User: A phenylalanine with a glutamate right beside it stands out in this mostly helical site on RepC, a replication initiation protein from Erythrobacter donghaensis. The binder is an antibody Fv, numbered sequentially along each chain.

Target: MTRKEAHLLFTSGREFIPATDDHQDWIIAACDIGKKLNINPRLMAKGFETLGIEQMLWGLHIVQWRVTEGMIDKNAGAYFNGMLRKAQTNELDLDRTIWGIRTEMGLRN

Starting design: VH: QVQLVQSGAEVKKPGASVKLSCKASGYTFTDNDMNWVRQAPGQGLEWIGRIDHDAGDTSYAQKFQGRATLTADESTSTAYMELSSLRSEDTAVYFCARDLFKKGSGFFDYWGQGTLVTVSS VL: DIQMTQSPSSLSASVGDRVTITCRASQSISILLNWYQQKPGKAPKLLIYAVSILKSGVPSRFSGSGSGTDFTLTISSLQPEDFATYYCQQTSLYQVTFGQGTKVEIK

Predicted complex (target, then binder):
């Protein structure tokens, strides 16, 4: 996933798409999303340590987008923790999740 | 289990060079940058530089530019720090420290045990 | 160079005390600030990174706050194993500097 693709997909939350591909900007953006979603600091640590910077940022964007679109009743942390469990068992496929979002946004029949 | 095991203590005379090693285990060596930090007796921590093992890219604190050389050997999962033109003020414990991330993020999650370098006449 | 100034340089406290250590950067570093604990004869240990993110295995009595230039490490109820020296560290612009350290001693 590129920043340009993220800008097209995450129509709510564009303020959290980093301006550059600098990894420090990506860490800052991920932390900004975590703060907005009130994600527990321990869970943020688990996220960074499990996913690395890139998947952490895009995983948090998916959570932020689903929360804003009303697709998650509660709790942003619980949804994100579910993603981390999948990553820890090698079952997380962010590309597949992104394809699902494209379908929901109007690539459906 | 992530481990960083450093080479043994060194005693050097002024003007000499020292080359320290840091052998990593418990993770994929090229997934994380390696940093070097020193601590003079009774003093605080001082960053020397970092190496991106994958790309071979290095960055140094200004104070060490031209004197410190960071290298790595992927086949042995070992990082090296060489410091030249030693002076008595270079007497310190030298640590290797793994960055939690790549690309010089600066978040040092695992540290070696430290290597004492003593520089004396 | 971004200079990091810790306050206080040392403090004495009793088990159960709330301890607060501050760190000031000479220019804005956003959230690119970490905290380390070091015991005599040991390597530093990462406690908190990116101001407030608690490293795995670190007790919840440790917390961090701040942004820009002013940052705080808080220990809500000091334990015997917390007597150590604490360092803040910035990593803005891919250059690393540490504060001078704060020694926390038993009263």
């Amino acid at each position: 996933m590129t920043r340009k693709e993220a800008h097209l997909l995450f129509t709510s939350g564009r303020e959290f798409i980093p301006a550059t591909d600098d990894h420090q900007d990506w860490i800052i953006a991920a932390c900004d999303i975590g703060k907005k979603l009130n994600i527990n600091p321990r869970l943020m640590a688990k996220g960074f340590e499990t996913l690395g910077i890139e998947q952490m940022l895009w995983g948090l964007h998916i959570v932020q987008w689903r929360v804003t679109e009303g697709m998650i009743d509660k709790n942003a942390g619980a949804y994100f923790n579910g993603m981390l469990r999948k990553a820890q068992t090698n079952e997380l496929d962010l590309d597949r999740t992104i394809w699902g979002i494209r379908t929901e946004m109007g690539l459906r029949n | 289990q992530v481990q960083l095991v450093q080479s043994g203590a060194e005693v050097k005379k002024p003007g000499a060079s020292v080359k320290l090693s840091c052998k990593a285990s418990g993770y994929t060596f090229t997934d994380n940058d390696m940093n070097w930090v020193r601590q003079a007796p009774g003093q605080g921590l001082e960053w020397i530089g970092r190496i991106d093992h994958d790309a071979g890219d290095t960055s140094y604190a200004q104070k060490f530019q031209g004197r410190a050389t960071l290298t790595a050997d992927e086949s042995t999962s070992t990082a090296y720090m060489e410091l030249s033109s030693l002076r008595s003020e270079d007497t310190a414990v030298y640590f290797c420290a793994r960055d939690l991330f790549k690309k010089g993020s600066g978040f040092f999650d695992y540290w070696g045990q430290g290597t004492l370098v003593t520089v004396s006449s | 160079d971004i200079q990091m100034t810790q306050s206080p340089s040392s403090l004495s406290a009793s088990v159960g005390d709330r301890v607060t250590i501050t760190c000031r950067a000479s220019q804005s570093i956003s959230i690119l600030l970490n905290w380390y604990q070091q015991k005599p004869g040991k390597a530093p240990k990462l406690l908190i990174y990116a101001v407030s993110i608690l490293k795995s295995g670190v007790p919840s009595r440790f917390s961090g706050s701040g942004s820009g230039t002013d940052f705080t490490l808080t220990i809500s109820s000091l334990q015997p194993e917390d007597f150590a020296t604490y360092y803040c560290q910035q990593t803005s612009l891919y250059q690393v500097t540490f504060g001078q350290g704060t020694k926390v001693e038993i009263k």

Reply: Every structure and binding change here is computed by a model, not measured. Each mutant is compared with the template, the best design so far.

User: VL Tyr49 lies against the target's Ala45 and Phe48 and hydrogen-bonds to the Ala45 backbone. Is Y49L predicted to make the binder stickier?

Reply: No, less sticky. The model cannot place this mutant reliably. Leucine lacks the ring and the hydroxyl, and either could matter.

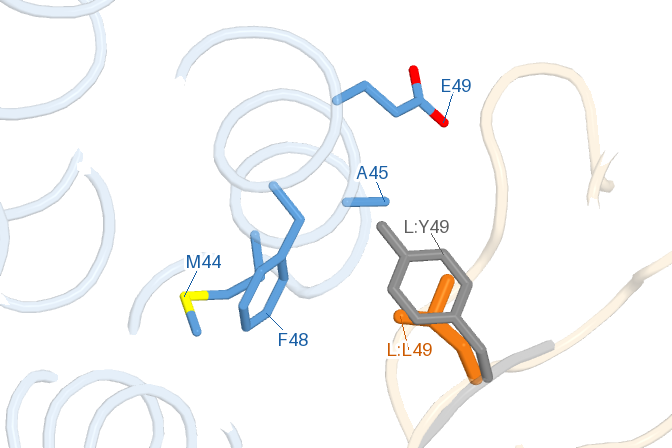
VL Y49L near target Met44, Ala45, Phe48 and Glu49, with the old side chain gray, the new one orange and the target blue. Here and below, any dashes link polar atoms that lie close in one sampled model; a bond that most other predictions lack is treated as absent in the text.

User: VL Leu32 rests against the target's Gln24. Is the L32I mutant expected to hold on more tightly?

Reply: Seemingly not; its predicted grip loosens, and its placement is uncertain. Isoleucine branches closer to the backbone, which may fit poorly here.

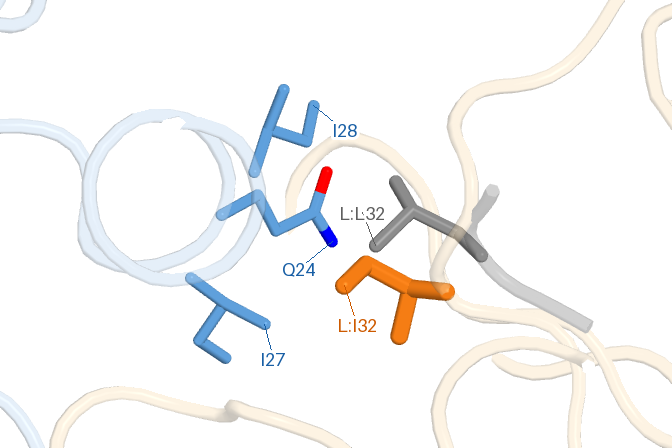
VL L32I near target Gln24, Ile27 and Ile28.

User: VL Leu54 touches the target's Arg42, while VL Tyr94 touches Asp22 and Gln24 and hydrogen-bonds to Asp22. Quick check on L54M with Y94F: predicted gain, loss, or wash?

Reply: Wash, so the template stays. Met54 still meets Arg42, and Phe94 keeps only a nonpolar contact with Asp22. New hydrogen bonds to the target's His23 and Gln24 elsewhere may compensate.

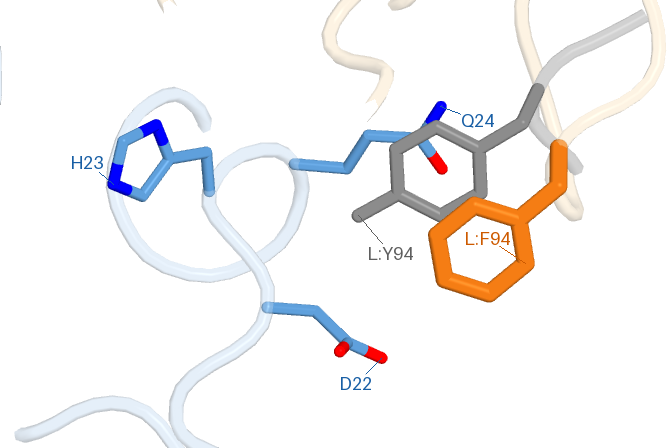
VL Y94F near target Asp22, His23 and Gln24.

User: VL Leu32 touches the target's Gln24, and the VL Thr91 backbone hydrogen-bonds to it. Tell me whether L32Y with T91Q gains or loses predicted affinity.

Reply: It loses a great deal, and no dependable complex emerges. Two larger side chains may crowd Gln24, though their effects cannot be separated.

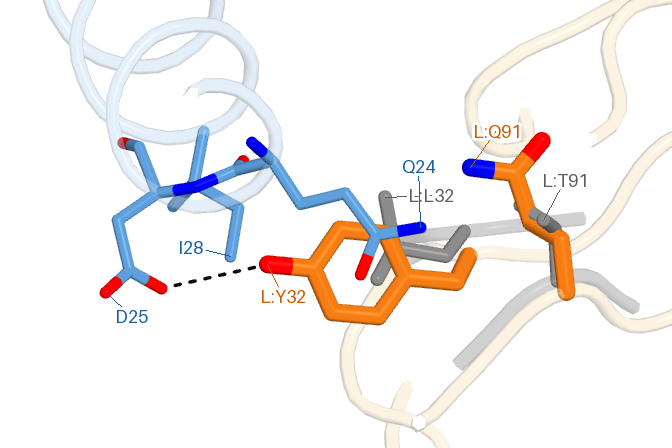
VL L32Y and T91Q near target Gln24, Asp25 and Ile28.

User: VH Gly104 only grazes the target's Gln24. If we swap in G104F, does the modelled binder hold on any differently?

Reply: Not really; same as before. The ring also just skims Gln24, apparently finding nothing to fill, although the VH Ser105 backbone gains a hydrogen bond to that residue.

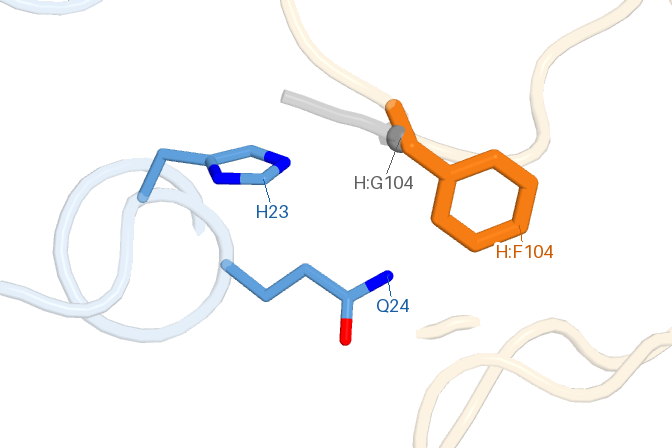
VH G104F near target His23 and Gln24.

User: VL Tyr49 meets the target's Ala45 and Phe48, and VL Lys55 lies against Glu49. Up, down, or flat: how does Y49K with K55R affect predicted binding?

Reply: Down, sharply, with no trustworthy binding geometry. Replacing Tyr49 again coincides with a loss, which hints that lysine suits this nonpolar patch poorly, but Arg55 may contribute.

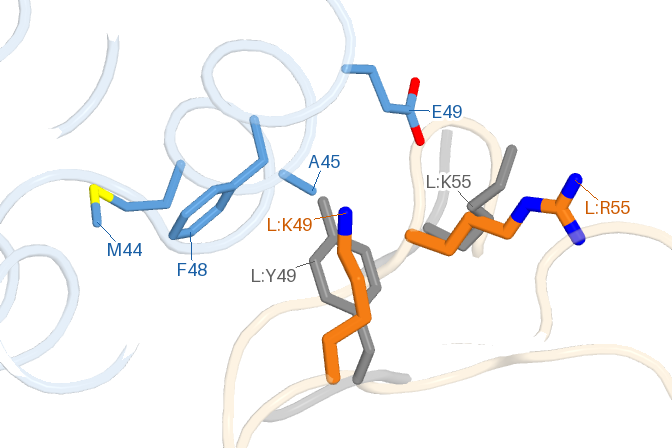
VL Y49K and K55R near target Met44, Ala45, Phe48 and Glu49.

User: VH Asp109 has no lasting contact with the target. Does D109A make the binder stickier in the model?

Reply: Yes, stickier, and this mutant becomes the template. Ala109 makes no steady contact either, so contacts do not explain the gain. Removing a charge might alter how CDR-H3 sits.

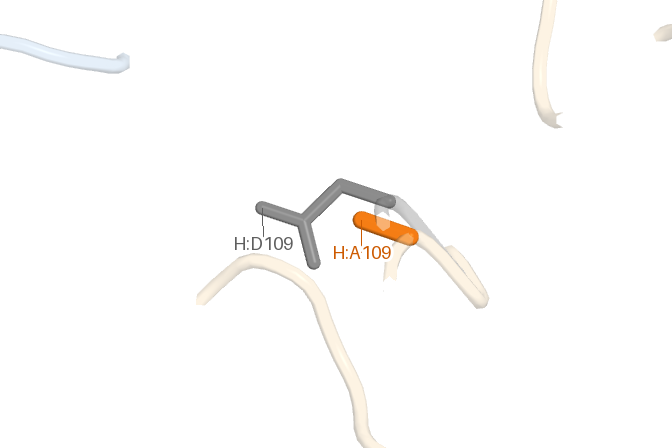
VH D109A, with no target residue close enough to draw.

User: VL Ile53 sits against the target's Met44, Ala45 and Phe48, and VL Ser92 brushes Gln24. Is I53F with S92G expected to hold on more tightly?

Reply: Seemingly not; its predicted grip loosens greatly. Phe53 additionally reaches Cys31 and Pro41, and Gly92 still brushes Gln24. Some hydrogen bonds appear elsewhere, but VH Leu100 and VL Lys55 lose contact with the target's Glu49, and VL Val58 loses its backbone bond to Arg42. The ring may shift the binder, or glycine may slacken CDR-L3.

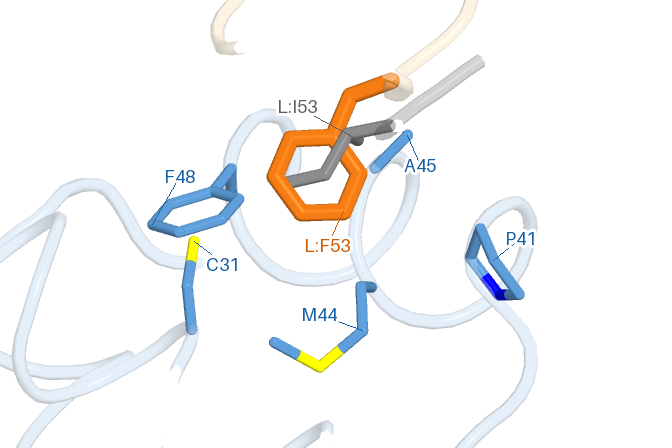
VL I53F near target Cys31, Pro41, Met44, Ala45 and Phe48.

User: VL Ala50 just reaches the target's Cys31. Quick check on A50Y: predicted gain, loss, or wash?

Reply: Loss, a large one. The model finds no convincing fit, probably because tyrosine needs more room than this spot offers.

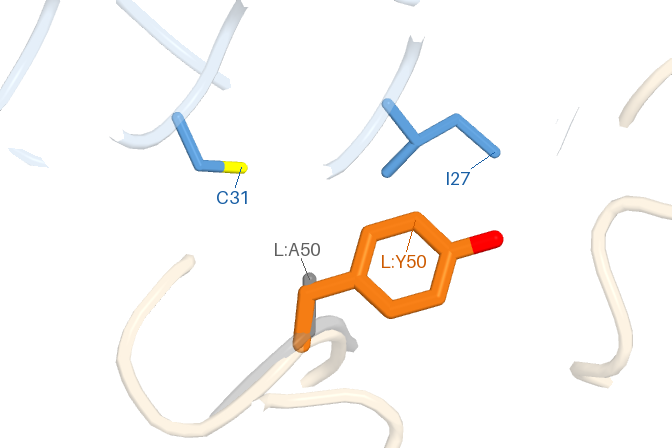
VL A50Y near target Ile27 and Cys31.

User: VL Ile53 contacts the target's Met44, Ala45 and Phe48. Tell me whether I53L gains or loses predicted affinity.

Reply: It gains affinity and joins D109A in the template. Leu53 trades Met44 for Pro41, and VL Tyr49 recovers its hydrogen bond to the Ala45 backbone. Branching farther out may suit this hydrophobic surface without adding bulk.

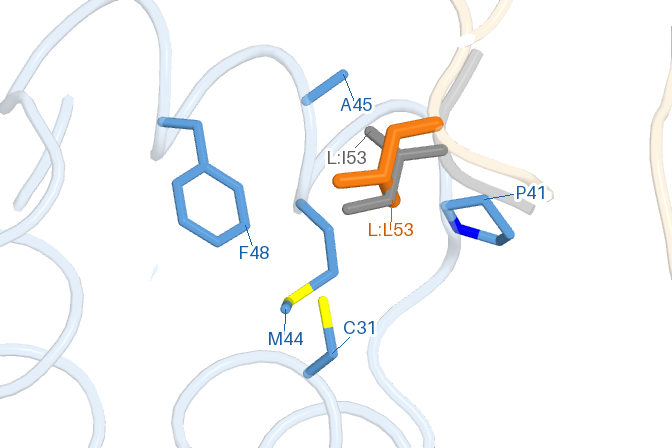
VL I53L near target Cys31, Pro41, Met44, Ala45 and Phe48.

User: VH Gly104 now has no steady contact, and the VH Ser105 backbone hydrogen-bonds to the target's Gln24. If we swap in G104T with S105R, does the modelled hold change?

Reply: Yes, it holds on better, and both mutations enter the template. Thr104 meets the target's Ile53. Arg105 keeps the backbone bond, lies along Gln24 and forms a salt bridge with Asp22. VL Leu32 shifts from Gln24 to Ile28, and VL Leu93 loses its bond to Gln24. Charge pairing plausibly helps, but this mutant cannot divide the credit.

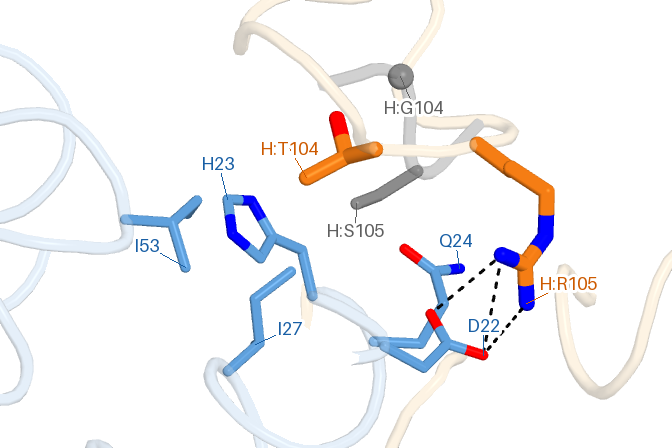
VH G104T and S105R near target Asp22, His23, Gln24, Ile27 and Ile53.

User: VL Ser52 skims the target's Pro41. Up, down, or flat: how does S52Y affect predicted binding?

Reply: Flat, so it is not kept. Tyr52 reaches Cys31, Lys35 and Pro41, but VL Leu53 moves from Pro41 to Met44 and Ala45, and VL Tyr49 loses its nonpolar contact with Ala45. The rearrangements may cancel out.

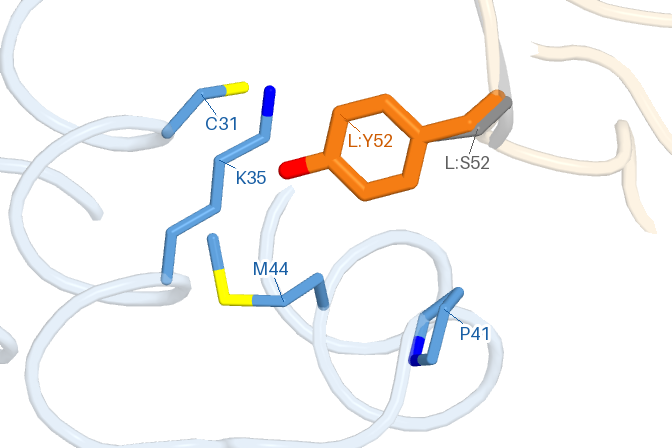
VL S52Y near target Cys31, Lys35, Pro41 and Met44.

User: VL Tyr94 now only brushes the target's Asp22. Is Y94S predicted to make the binder stickier?

Reply: No, about equally sticky. Ser94 has no steady contact, suggesting that the ring contributes little in this template.

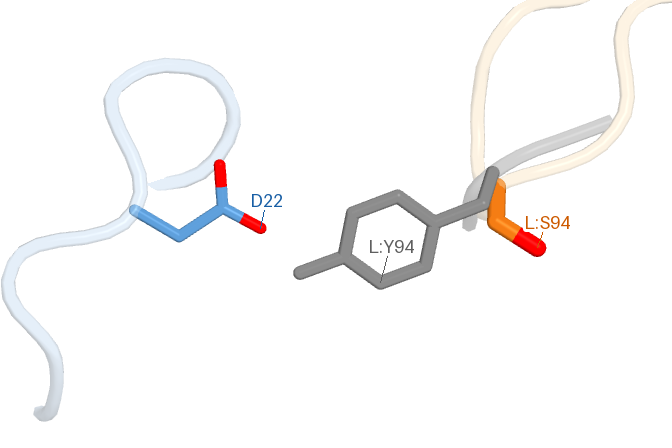
VL Y94S near target Asp22.

User: VH Arg105 pairs with the target's Asp22 and both touches and hydrogen-bonds to Gln24. Is the R105L mutant expected to hold on more tightly?

Reply: Seemingly not; its predicted grip loosens. Leu105 keeps the backbone bond and touches His23, Gln24, Ile27 and Ile53, while VL Tyr94 hydrogen-bonds to Asp22. However, the salt bridge disappears and VH Thr104 leaves Ile53. Charge pairing appears to be worth more here than broader nonpolar contact.

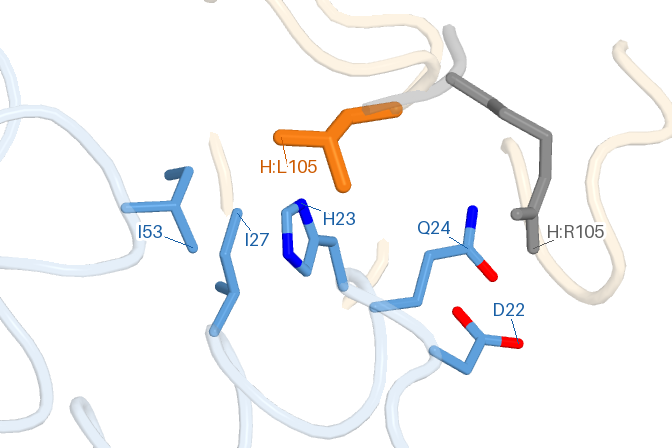
VH R105L near target Asp22, His23, Gln24, Ile27 and Ile53.

User: VH Lys102 grazes the target's His23. Quick check on K102M: predicted gain, loss, or wash?

Reply: Wash, and the template stands. Met102 is just as peripheral, so the charge seems dispensable. VL Ser56 loses its backbone bond to the target's Glu49 without evident cost.

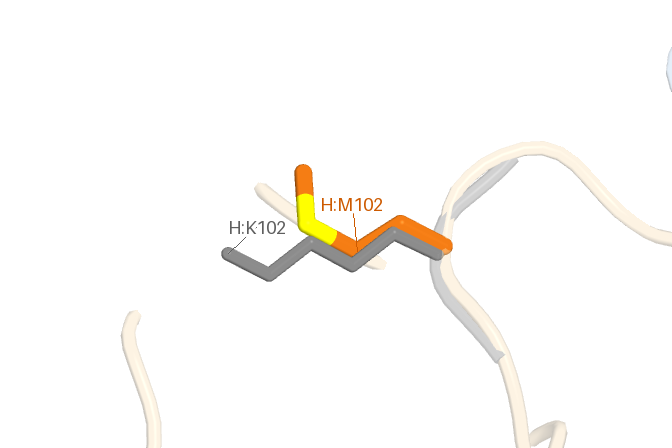
VH K102M, with no target residue close enough to draw.

User: Which design comes out best overall?

Reply: The one carrying VH G104T, S105R and D109A with VL I53L. Its predicted binding is far better than the starting design's, and its interface is modelled with confidence.

Final design: VH: QVQLVQSGAEVKKPGASVKLSCKASGYTFTDNDMNWVRQAPGQGLEWIGRIDHDAGDTSYAQKFQGRATLTADESTSTAYMELSSLRSEDTAVYFCARDLFKKTRGFFAYWGQGTLVTVSS VL: DIQMTQSPSSLSASVGDRVTITCRASQSISILLNWYQQKPGKAPKLLIYAVSLLKSGVPSRFSGSGSGTDFTLTISSLQPEDFATYYCQQTSLYQVTFGQGTKVEIK

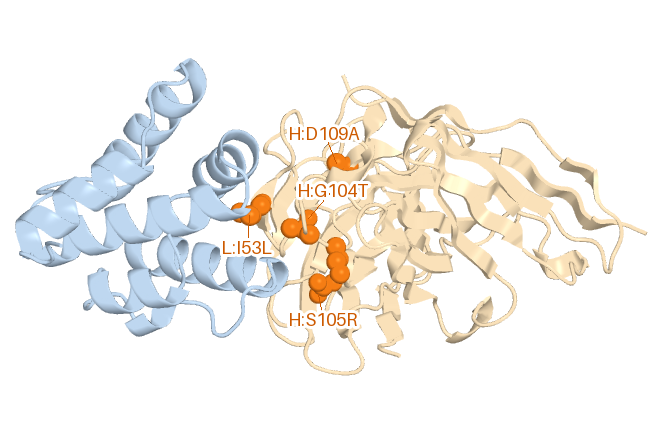
The whole final complex, with the target pale blue, the binder pale orange and side chains that differ from the start as orange spheres.

User: What does this target want from a binder?

Reply: The predictions favor nonpolar side chains over its hydrophobic surface: VL Leu53 on Pro41 and Phe48, VH Phe101 on Phe48 and Ile53, VH Thr104 on Ile53, VH Phe107 on Ile27, and VL Ile31 and Leu32 on Ile28. They also favor keeping VL Tyr49, which bonds to the Ala45 backbone and Glu49.

The target's acidic residues take positive partners in the model, VH Arg105 for Asp22 and VL Lys55 for Glu49. VL Ser56 also hydrogen-bonds to Glu49, while the VH Arg105 and VL Thr91 backbones hold Gln24. Away from the contacts, alanine is preferred to aspartate at VH 109.

VL 52, VL 94 and VH 102 tolerate the mutations tried. The predictions argue against bulk at VL 50, isoleucine at VL 32, and leucine at VL 49 or VH 105. Large side chains at VL 32, 53 and 91 are suspect too, though each appears only alongside another mutation.